Engineer: A glutamate lying among phenylalanines, with a lysine nearby, marks this site on a cupin domain-containing protein from Pseudomonadaceae. The binder is an antibody Fv, numbered sequentially along each chain.

The target sequence is MITYSSANKDDELVYIGSPESLGATTLSETEIKLYARLDLGGGEAPLTTGLFEVTKGRFRFTYPFSELATLIEGEIEITDESGNSVTYEGGDGRSWFIRKGATVIWDVKSEKARKSFFSATTDI

The starting design is VH: QVQLQESGPGLVKPSETLSLTCTVSGGSIKNQIWSWIRQPPGKGLEWIGYIIDNEPIGYNPSLKSRVTISVDTAKNQFSLNLNSVTAADTAVYYCARAEQKFYPQSLFILGLAVWGQGTPVTVSS VL: DIVMTQSPLSLPVTPGEPASMSCRSSQSLQDSGGTNYLDWYLQKPGQSPQLLIYLASKRASGVSDRFSGSGSGTNFTLKISRVEAEDVGVYYCMQNRRYPVTFGPGTKVDIK

Modelled complex:
Amino acid sequence: MITYSSANKDDELVYIGSPESLGATTLSETEIKLYARLDLGGGEAPLTTGLFEVTKGRFRFTYPFSELATLIEGEIEITDESGNSVTYEGGDGRSWFIRKGATVIWDVKSEKARKSFFSATTDI
Amino acid sequence: QVQLQESGPGLVKPSETLSLTCTVSGGSIKNQIWSWIRQPPGKGLEWIGYIIDNEPIGYNPSLKSRVTISVDTAKNQFSLNLNSVTAADTAVYYCARAEQKFYPQSLFILGLAVWGQGTPVTVSS
Amino acid sequence: DIVMTQSPLSLPVTPGEPASMSCRSSQSLQDSGGTNYLDWYLQKPGQSPQLLIYLASKRASGVSDRFSGSGSGTNFTLKISRVEAEDVGVYYCMQNRRYPVTFGPGTKVDIK
Repeated sequence: MITYSSANKDDELVYIGSPESLGATTLSETEIKLYARLDLGGGEAPLTTGLFEVTKGRFRFTYPFSELATLIEGEIEITDESGNSVTYEGGDGRSWFIRKGATVIWDVKSEKARKSFFSATTDI
Repeated sequence: QVQLQESGPGLVKPSETLSLTCTVSGGSIKNQIWSWIRQPPGKGLEWIGYIIDNEPIGYNPSLKSRVTISVDTAKNQFSLNLNSVTAADTAVYYCARAEQKFYPQSLFILGLAVWGQGTPVTVSS
Repeated sequence: DIVMTQSPLSLPVTPGEPASMSCRSSQSLQDSGGTNYLDWYLQKPGQSPQLLIYLASKRASGVSDRFSGSGSGTNFTLKISRVEAEDVGVYYCMQNRRYPVTFGPGTKVDIK
């Protein structure tokens, strides 16, 4: 059993590049850095879980996977293609689900934001 | 069609610093994993380290106290500095690019697909 | 450190015939998702190494389908279905599962 909570806000993560490393597009002038740790899956596995952290800024991302995620720390606003926006804060108990193929804009309001996630590259 | 070319002095005196540069052409240096590898004469290959976006993601522990890998985005180059060299540091030094794949919210190294031609370095008085 | 071993260290071959070599690691190279972080490289005389196989079994771009990789965990095999004169050189396996990244000692392939 793997547990994700506020206790994970200071876990060590590995630098994985900028939004462009994921195929996203940076929209703000400040450089955005990404960090991650996989706890299950890897390589070519269709299902993964872990931690992901992003620094302040805005980027557009079209999801090549489906994701269920919960914000552990920070504040972000996610805007979908219809212009609907939701603001998430670390510890508010809310999760988002974004389906493979969806395009969103992430706006990281805090200096950094960290989520726990479950992702699937297969159709669901 | 990314091409890599090592440059630097072929002869370095003991106790000095070995400095090499790898020039990247035909592609951007950003958001890629870069590596240095060396091969002592008549011997096998030794990994020195990995770097992405001027953030090292690993160094060989046998060299960690003496080695720095860095990226100069403006020149599209990355470099190797190895301090306090001895005769044991005599080798052909290769720069390389790792192939990488985003796989949900992480990057994976798929092998060292592009290599420079190598530059011989001799450490001698 | 993960110690990589290869056998044989020297492999005389006859053009047109198959050849096989093995690589063994001191620890598993397989992650929880089943991926094996094992590469094969060929260094032809006087040249830089070139990637042949990555993730144990996937051929690099432009590599002949005469080359195939197999294995998992701690035991890996590289096969050449029909040896050609241009296949002469030293074949290295490399693990990228844990730092430091380590290479095997090489299998030197020569024509008989």

Analyst: The structures are computed, and so is every verdict on binding, with no measurement behind either. In the starting model, heavy-chain CDR-H3 reaches that glutamate, target Glu67. CDR-H2 covers target Tyr15, while the light chain meets the target loop from Gly41 to Glu44.

Engineer: How does heavy-chain P104G/light-chain T35S fare?

Analyst: It ranks about level with the start, which remains the running best. Pro104 in CDR-H3 rests against target Phe65 and Ser119, and Thr35 in CDR-L1 against target Gly43. Their smaller replacements only graze the target, and heavy-chain Tyr103 and Gln105 lose hydrogen bonds to target Ala45 and Ser119, respectively. The contacts don't explain why these losses cost so little.

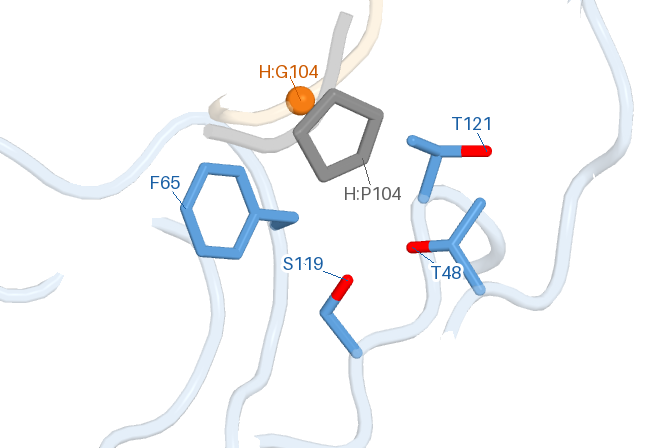
Heavy-chain P104G is shown with the old side chain in gray, the new residue in orange, and target Thr48, Phe65, Ser119 and Thr121 in blue. Dashes in these pictures mark polar contacts in a single prediction; some don't hold up in repeat predictions, and the text doesn't count them.

Engineer: What about heavy-chain L107A, further along CDR-H3?

Analyst: The calculation disfavors it. Both leucine and alanine touch target Ile16, so the partner is unchanged. The likely difference is that a lone methyl group buries less of that hydrophobic side chain.

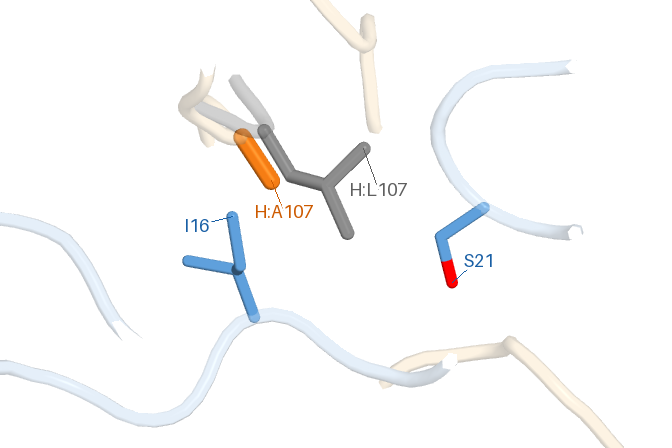
Heavy-chain L107A appears beside target Ile16 and Ser21.

Engineer: And light-chain D31S/T35N, in CDR-L1?

Analyst: That mutant ranks worse. Asp31 and Thr35 lie against target Gly42 and Gly43, whereas serine and asparagine merely brush the loop. CDR-H3 also loses hydrogen bonds to target Ala45 and Ser119. Glycines offer only backbone to fit against, so a looser fit may matter, though neither replacement can be blamed separately.

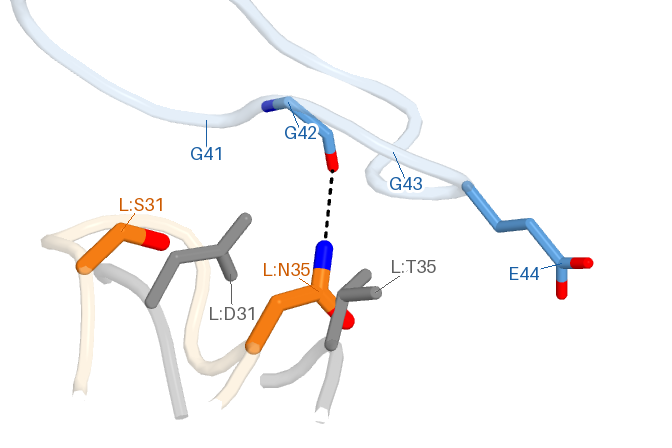
Light-chain D31S/T35N is drawn with target Gly41, Gly42, Gly43 and Glu44.

Engineer: What happens with heavy-chain Q105N, in CDR-H3?

Analyst: The ranking hardly moves, so Gln105 stays. Glutamine hydrogen-bonds to target Glu67, Lys115 and Ser119 while lying against Phe65 and Phe117. Asparagine keeps those bonds and trades Phe65 for Phe52. The polar partners appear to be within reach of an amide one carbon shorter.

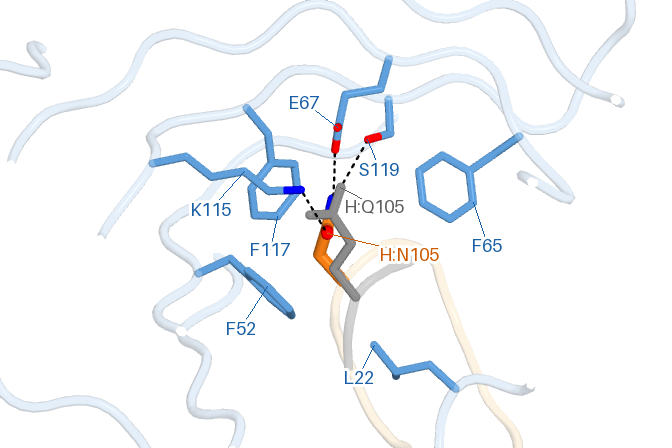
Heavy-chain Q105N is shown among target Phe52, Phe65, Glu67, Lys115, Phe117 and Ser119.

Engineer: How does light-chain D31Y compare?

Analyst: It is disfavored by the calculation. Tyrosine gives up the contact with target Gly42 for a hydrogen bond to the backbone of Leu38. Meanwhile, heavy-chain Phe108 loses target Gly43, and heavy-chain Pro104 and Gln105 lose target Ser119. The bulky ring may unsettle CDR-H3 by more than its new bond repays.

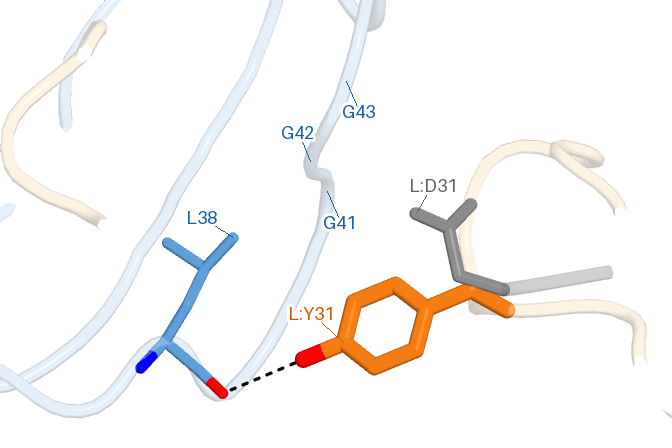
Light-chain D31Y appears with target Leu38, Gly41, Gly42 and Gly43.

Engineer: What of heavy-chain Q105W/light-chain T35H?

Analyst: It roughly ties with the running best and is not carried forward. Tryptophan spreads across more of the target pocket, adding Leu22, Phe52, Phe61 and Tyr63. It still hydrogen-bonds to target Glu67, but no longer to Lys115 or Ser119. The light-chain histidine touches target Gly43 as threonine does. Extra burial may offset the missing bonds.

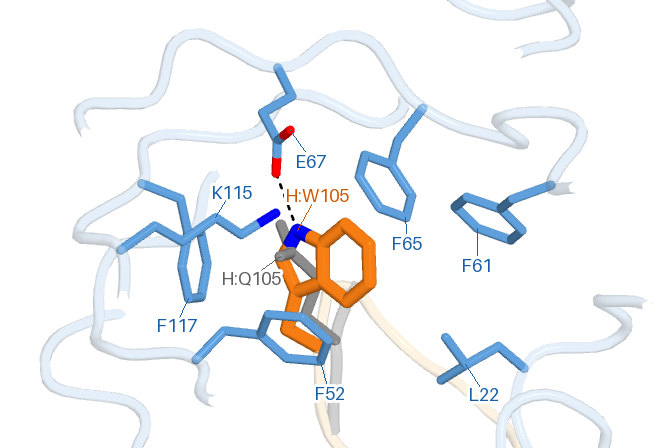
Heavy-chain Q105W is drawn among target Leu22, Phe52, Phe61, Phe65, Glu67, Lys115 and Phe117.

Engineer: And heavy-chain N31L/S106A?

Analyst: The calculation has no clear preference, so neither is kept. In CDR-H1, leucine exchanges asparagine's hydrogen bonds to target Ser18 and Ser21 for contact with Glu20. In CDR-H3, alanine meets target Leu38 just as serine does. Those polar groups may be dispensable, or the two replacements may cancel out.

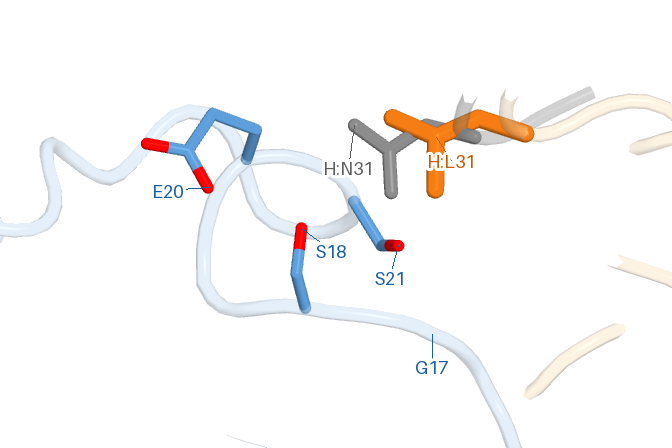
Heavy-chain N31L is shown near target Gly17, Ser18, Glu20 and Ser21.

Engineer: Where does heavy-chain Q105H land?

Analyst: About even with the running best, which keeps glutamine. Histidine retains the hydrogen bonds to target Glu67 and Lys115, drops the one to Ser119, and sits against Phe52, Phe65 and Phe117. The pocket seems to accept quite different shapes that can hydrogen-bond to Glu67.

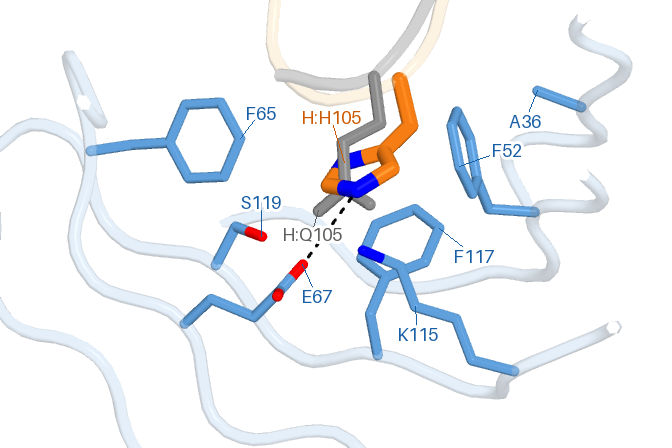
Heavy-chain Q105H appears with target Phe52, Phe65, Glu67, Lys115, Phe117 and Ser119.

Engineer: What does heavy-chain E55D do in CDR-H2?

Analyst: It ranks worse. Aspartate preserves glutamate's contact with target Tyr15 and its salt bridge to Lys33, but its negative charge sits close to target Glu31. Heavy-chain Asp53 also stops leaning on Tyr15, and heavy-chain Asn31 and Tyr103 lose contacts with target Ser21 and Gly43. Repulsion and a shorter reach plausibly both contribute.

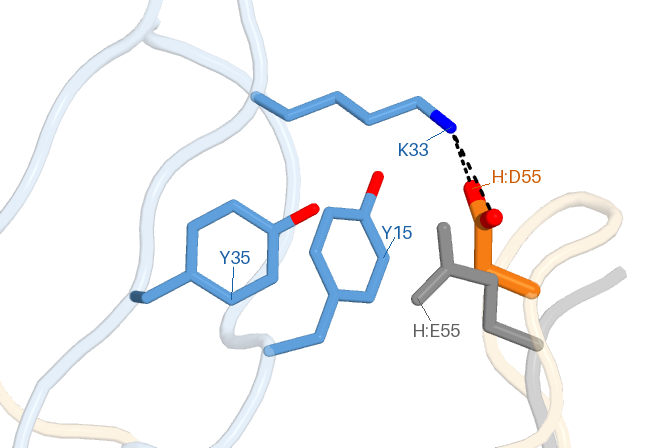
Heavy-chain E55D is drawn with target Tyr15, Lys33 and Tyr35.

Engineer: How about heavy-chain I52L/light-chain S32T?

Analyst: This mutant is favored by the calculation and becomes the running best. In CDR-H2, Leu52 keeps isoleucine's contact with target Tyr15 and adds Ile16, while heavy-chain Ile57 now meets Tyr15 too. In CDR-L1, Thr32 keeps serine's hydrogen bond to the target Gly41 backbone and also reaches Leu40. Heavy-chain Pro104 loses target Ser119. Added hydrophobic contact probably explains the gain, but the share of each replacement is unknown.

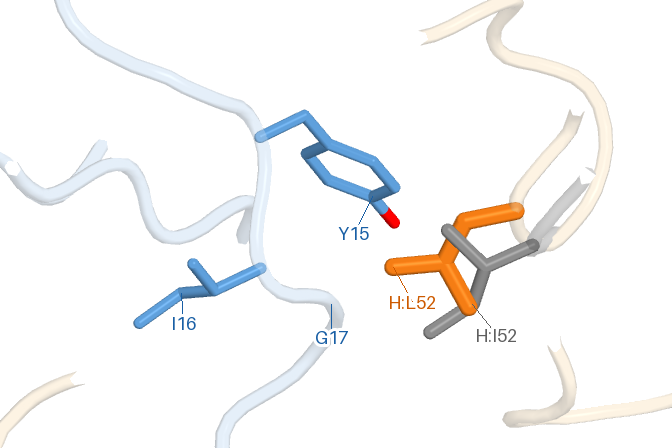
Heavy-chain I52L is shown beside target Tyr15, Ile16 and Gly17.

Engineer: On that background, what does heavy-chain Y103H give?

Analyst: It ranks better and is carried forward. In CDR-H3, tyrosine lies against target Glu44, Ala45, Thr48 and Thr121. Histidine leaves the threonines, picks up Gly43 and keeps the hydrogen bond to the Ala45 backbone. Heavy-chain Lys101 gains a bond to the target Gly43 backbone, although heavy-chain Ser106 and light-chain Asp31 and Thr35 lose contacts. The smaller ring may let CDR-H3 settle more closely on the glycine-rich loop.

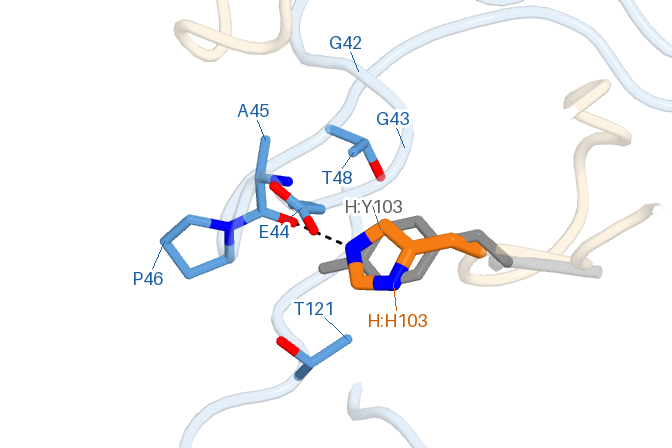
Heavy-chain Y103H appears with target Gly43, Glu44, Ala45, Thr48 and Thr121.

Engineer: And heavy-chain D53T/Q105F?

Analyst: That ranks far worse than the running best. Asp53 in CDR-H2 both touches and hydrogen-bonds to target Tyr15, whereas threonine finds no lasting partner. Phe105 occupies the aromatic pocket but cannot make glutamine's hydrogen bonds to target Glu67, Lys115 and Ser119. Heavy-chain Lys101 also loses its bond to target Gly43, and some packing returns elsewhere. Covering charged groups without bonding to them is usually costly, but either replacement could be responsible here.

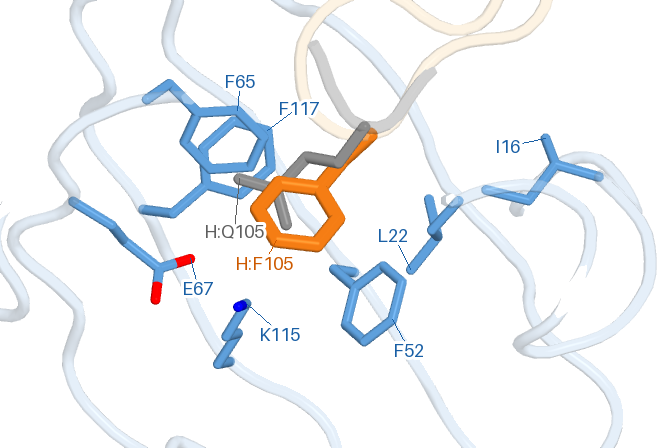
Heavy-chain Q105F is drawn among target Leu22, Phe52, Phe65, Glu67, Lys115 and Phe117.

Engineer: What comes of heavy-chain F102Y, in CDR-H3?

Analyst: The calculation favors it, and it joins the running best. The ring still rests on target Ile16, Ser21 and Leu22, and tyrosine adds a hydrogen bond to the Ile16 backbone. Its hydroxyl seems to gain a polar partner without sacrificing the ring's fit, outweighing the contact that heavy-chain His103 loses with target Ala45.

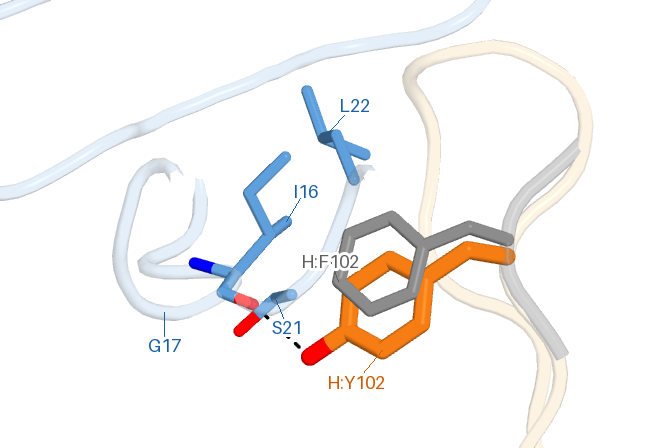
Heavy-chain F102Y is shown with target Ile16, Gly17, Ser21 and Leu22.

Engineer: And heavy-chain Y102N at the same position?

Analyst: It is strongly disfavored, so tyrosine stays. Asparagine hydrogen-bonds to the target Ser21 backbone but forfeits the ring's packing and the Ile16 bond. Next door, heavy-chain Lys101 and His103 lose their hold on target Gly43, and His103 on Glu44, though heavy-chain Ser106 regains target Leu38. The ring probably both covers a hydrophobic patch and braces its neighbors.

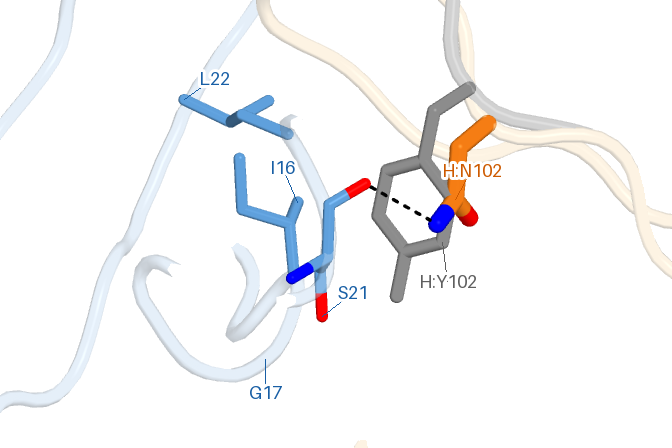
Heavy-chain Y102N appears with target Ile16, Gly17, Ser21 and Leu22.

Engineer: How does heavy-chain E99D rank?

Analyst: Essentially the same, and Glu99 is retained. Neither acid makes a persistent contact with the target from this position early in CDR-H3, so shortening it presumably changes little at the interface.

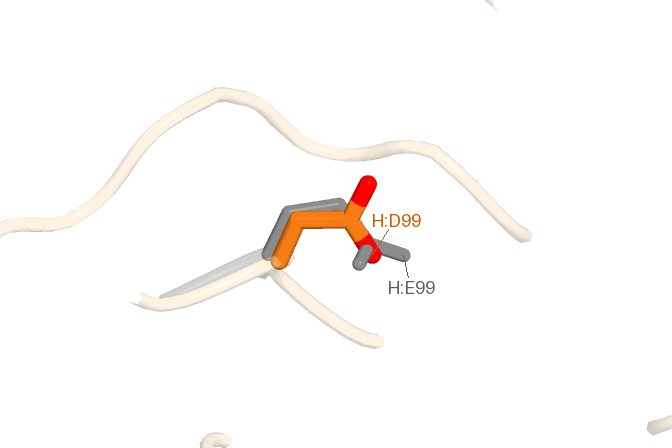
Heavy-chain E99D is shown with no target residue near enough to draw.

Engineer: What about light-chain K58R, in CDR-L2?

Analyst: It is neither favored nor disfavored, leaving Lys58 in place. Both lysine and arginine form a salt bridge with target Glu44, which suggests that either positive group serves.

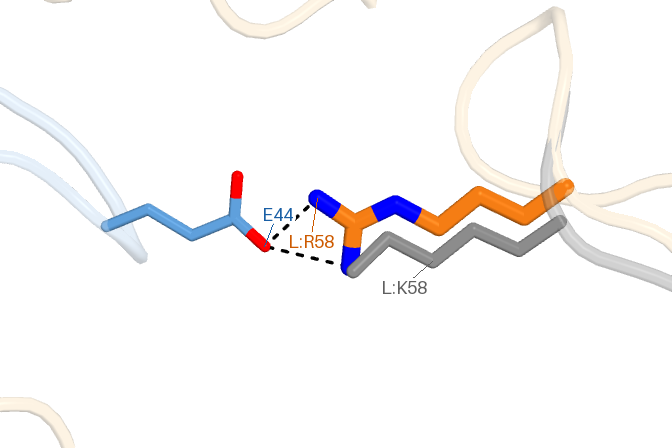
Light-chain K58R is drawn with target Glu44.

Engineer: Which design comes out best overall?

Analyst: The one carrying heavy-chain I52L/F102Y/Y103H and light-chain S32T. It ranks far better than the start, and its interface is predicted with confidence.

Its sequence is VH: QVQLQESGPGLVKPSETLSLTCTVSGGSIKNQIWSWIRQPPGKGLEWIGYILDNEPIGYNPSLKSRVTISVDTAKNQFSLNLNSVTAADTAVYYCARAEQKYHPQSLFILGLAVWGQGTPVTVSS VL: DIVMTQSPLSLPVTPGEPASMSCRSSQSLQDTGGTNYLDWYLQKPGQSPQLLIYLASKRASGVSDRFSGSGSGTNFTLKISRVEAEDVGVYYCMQNRRYPVTFGPGTKVDIK

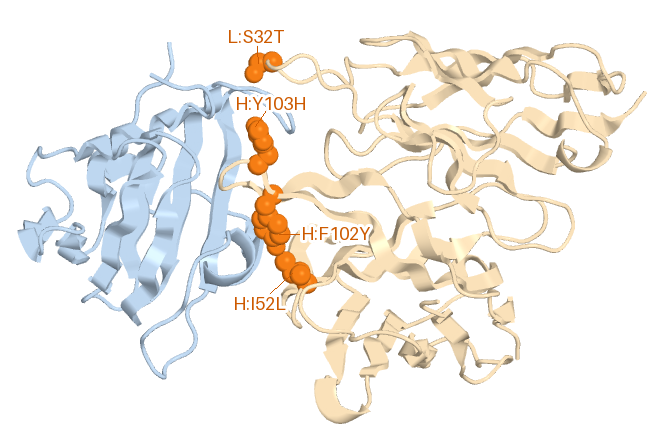
The whole final complex shows the target in pale blue and the binder in pale orange, with side chains that differ from the start as orange spheres.

Engineer: So what does this target want from a binder?

Analyst: In heavy-chain CDR-H3, the predictions favor a ring at position 102 over target Ile16 and Leu22, preferably tyrosine with its backbone hydrogen bond. They prefer histidine to tyrosine at 103, against the glycine-rich loop, and leucine to alanine at 107. Position 105 accepts glutamine, asparagine, histidine and, in a paired mutant, tryptophan, all of which hydrogen-bond to target Glu67.

Around target Tyr15, the favored arrangement is hydrophobic heavy-chain Leu52 and Ile57, with Asp53 as a hydrogen-bond partner and Glu55 reaching target Lys33. On the light chain, it is Asp31 and Thr32 along target Leu40 to Gly42, and a positive residue at 58 facing target Glu44. Heavy-chain Leu52 and light-chain Thr32 are supported only as a pair.

The predictions argue against removing the ring at heavy-chain 102, shortening heavy-chain Glu55 or Leu107, and introducing light-chain D31Y or D31S/T35N. They also weigh heavily against heavy-chain D53T/Q105F, which strips hydrogen bonds from target Tyr15 and the Glu67 pocket together.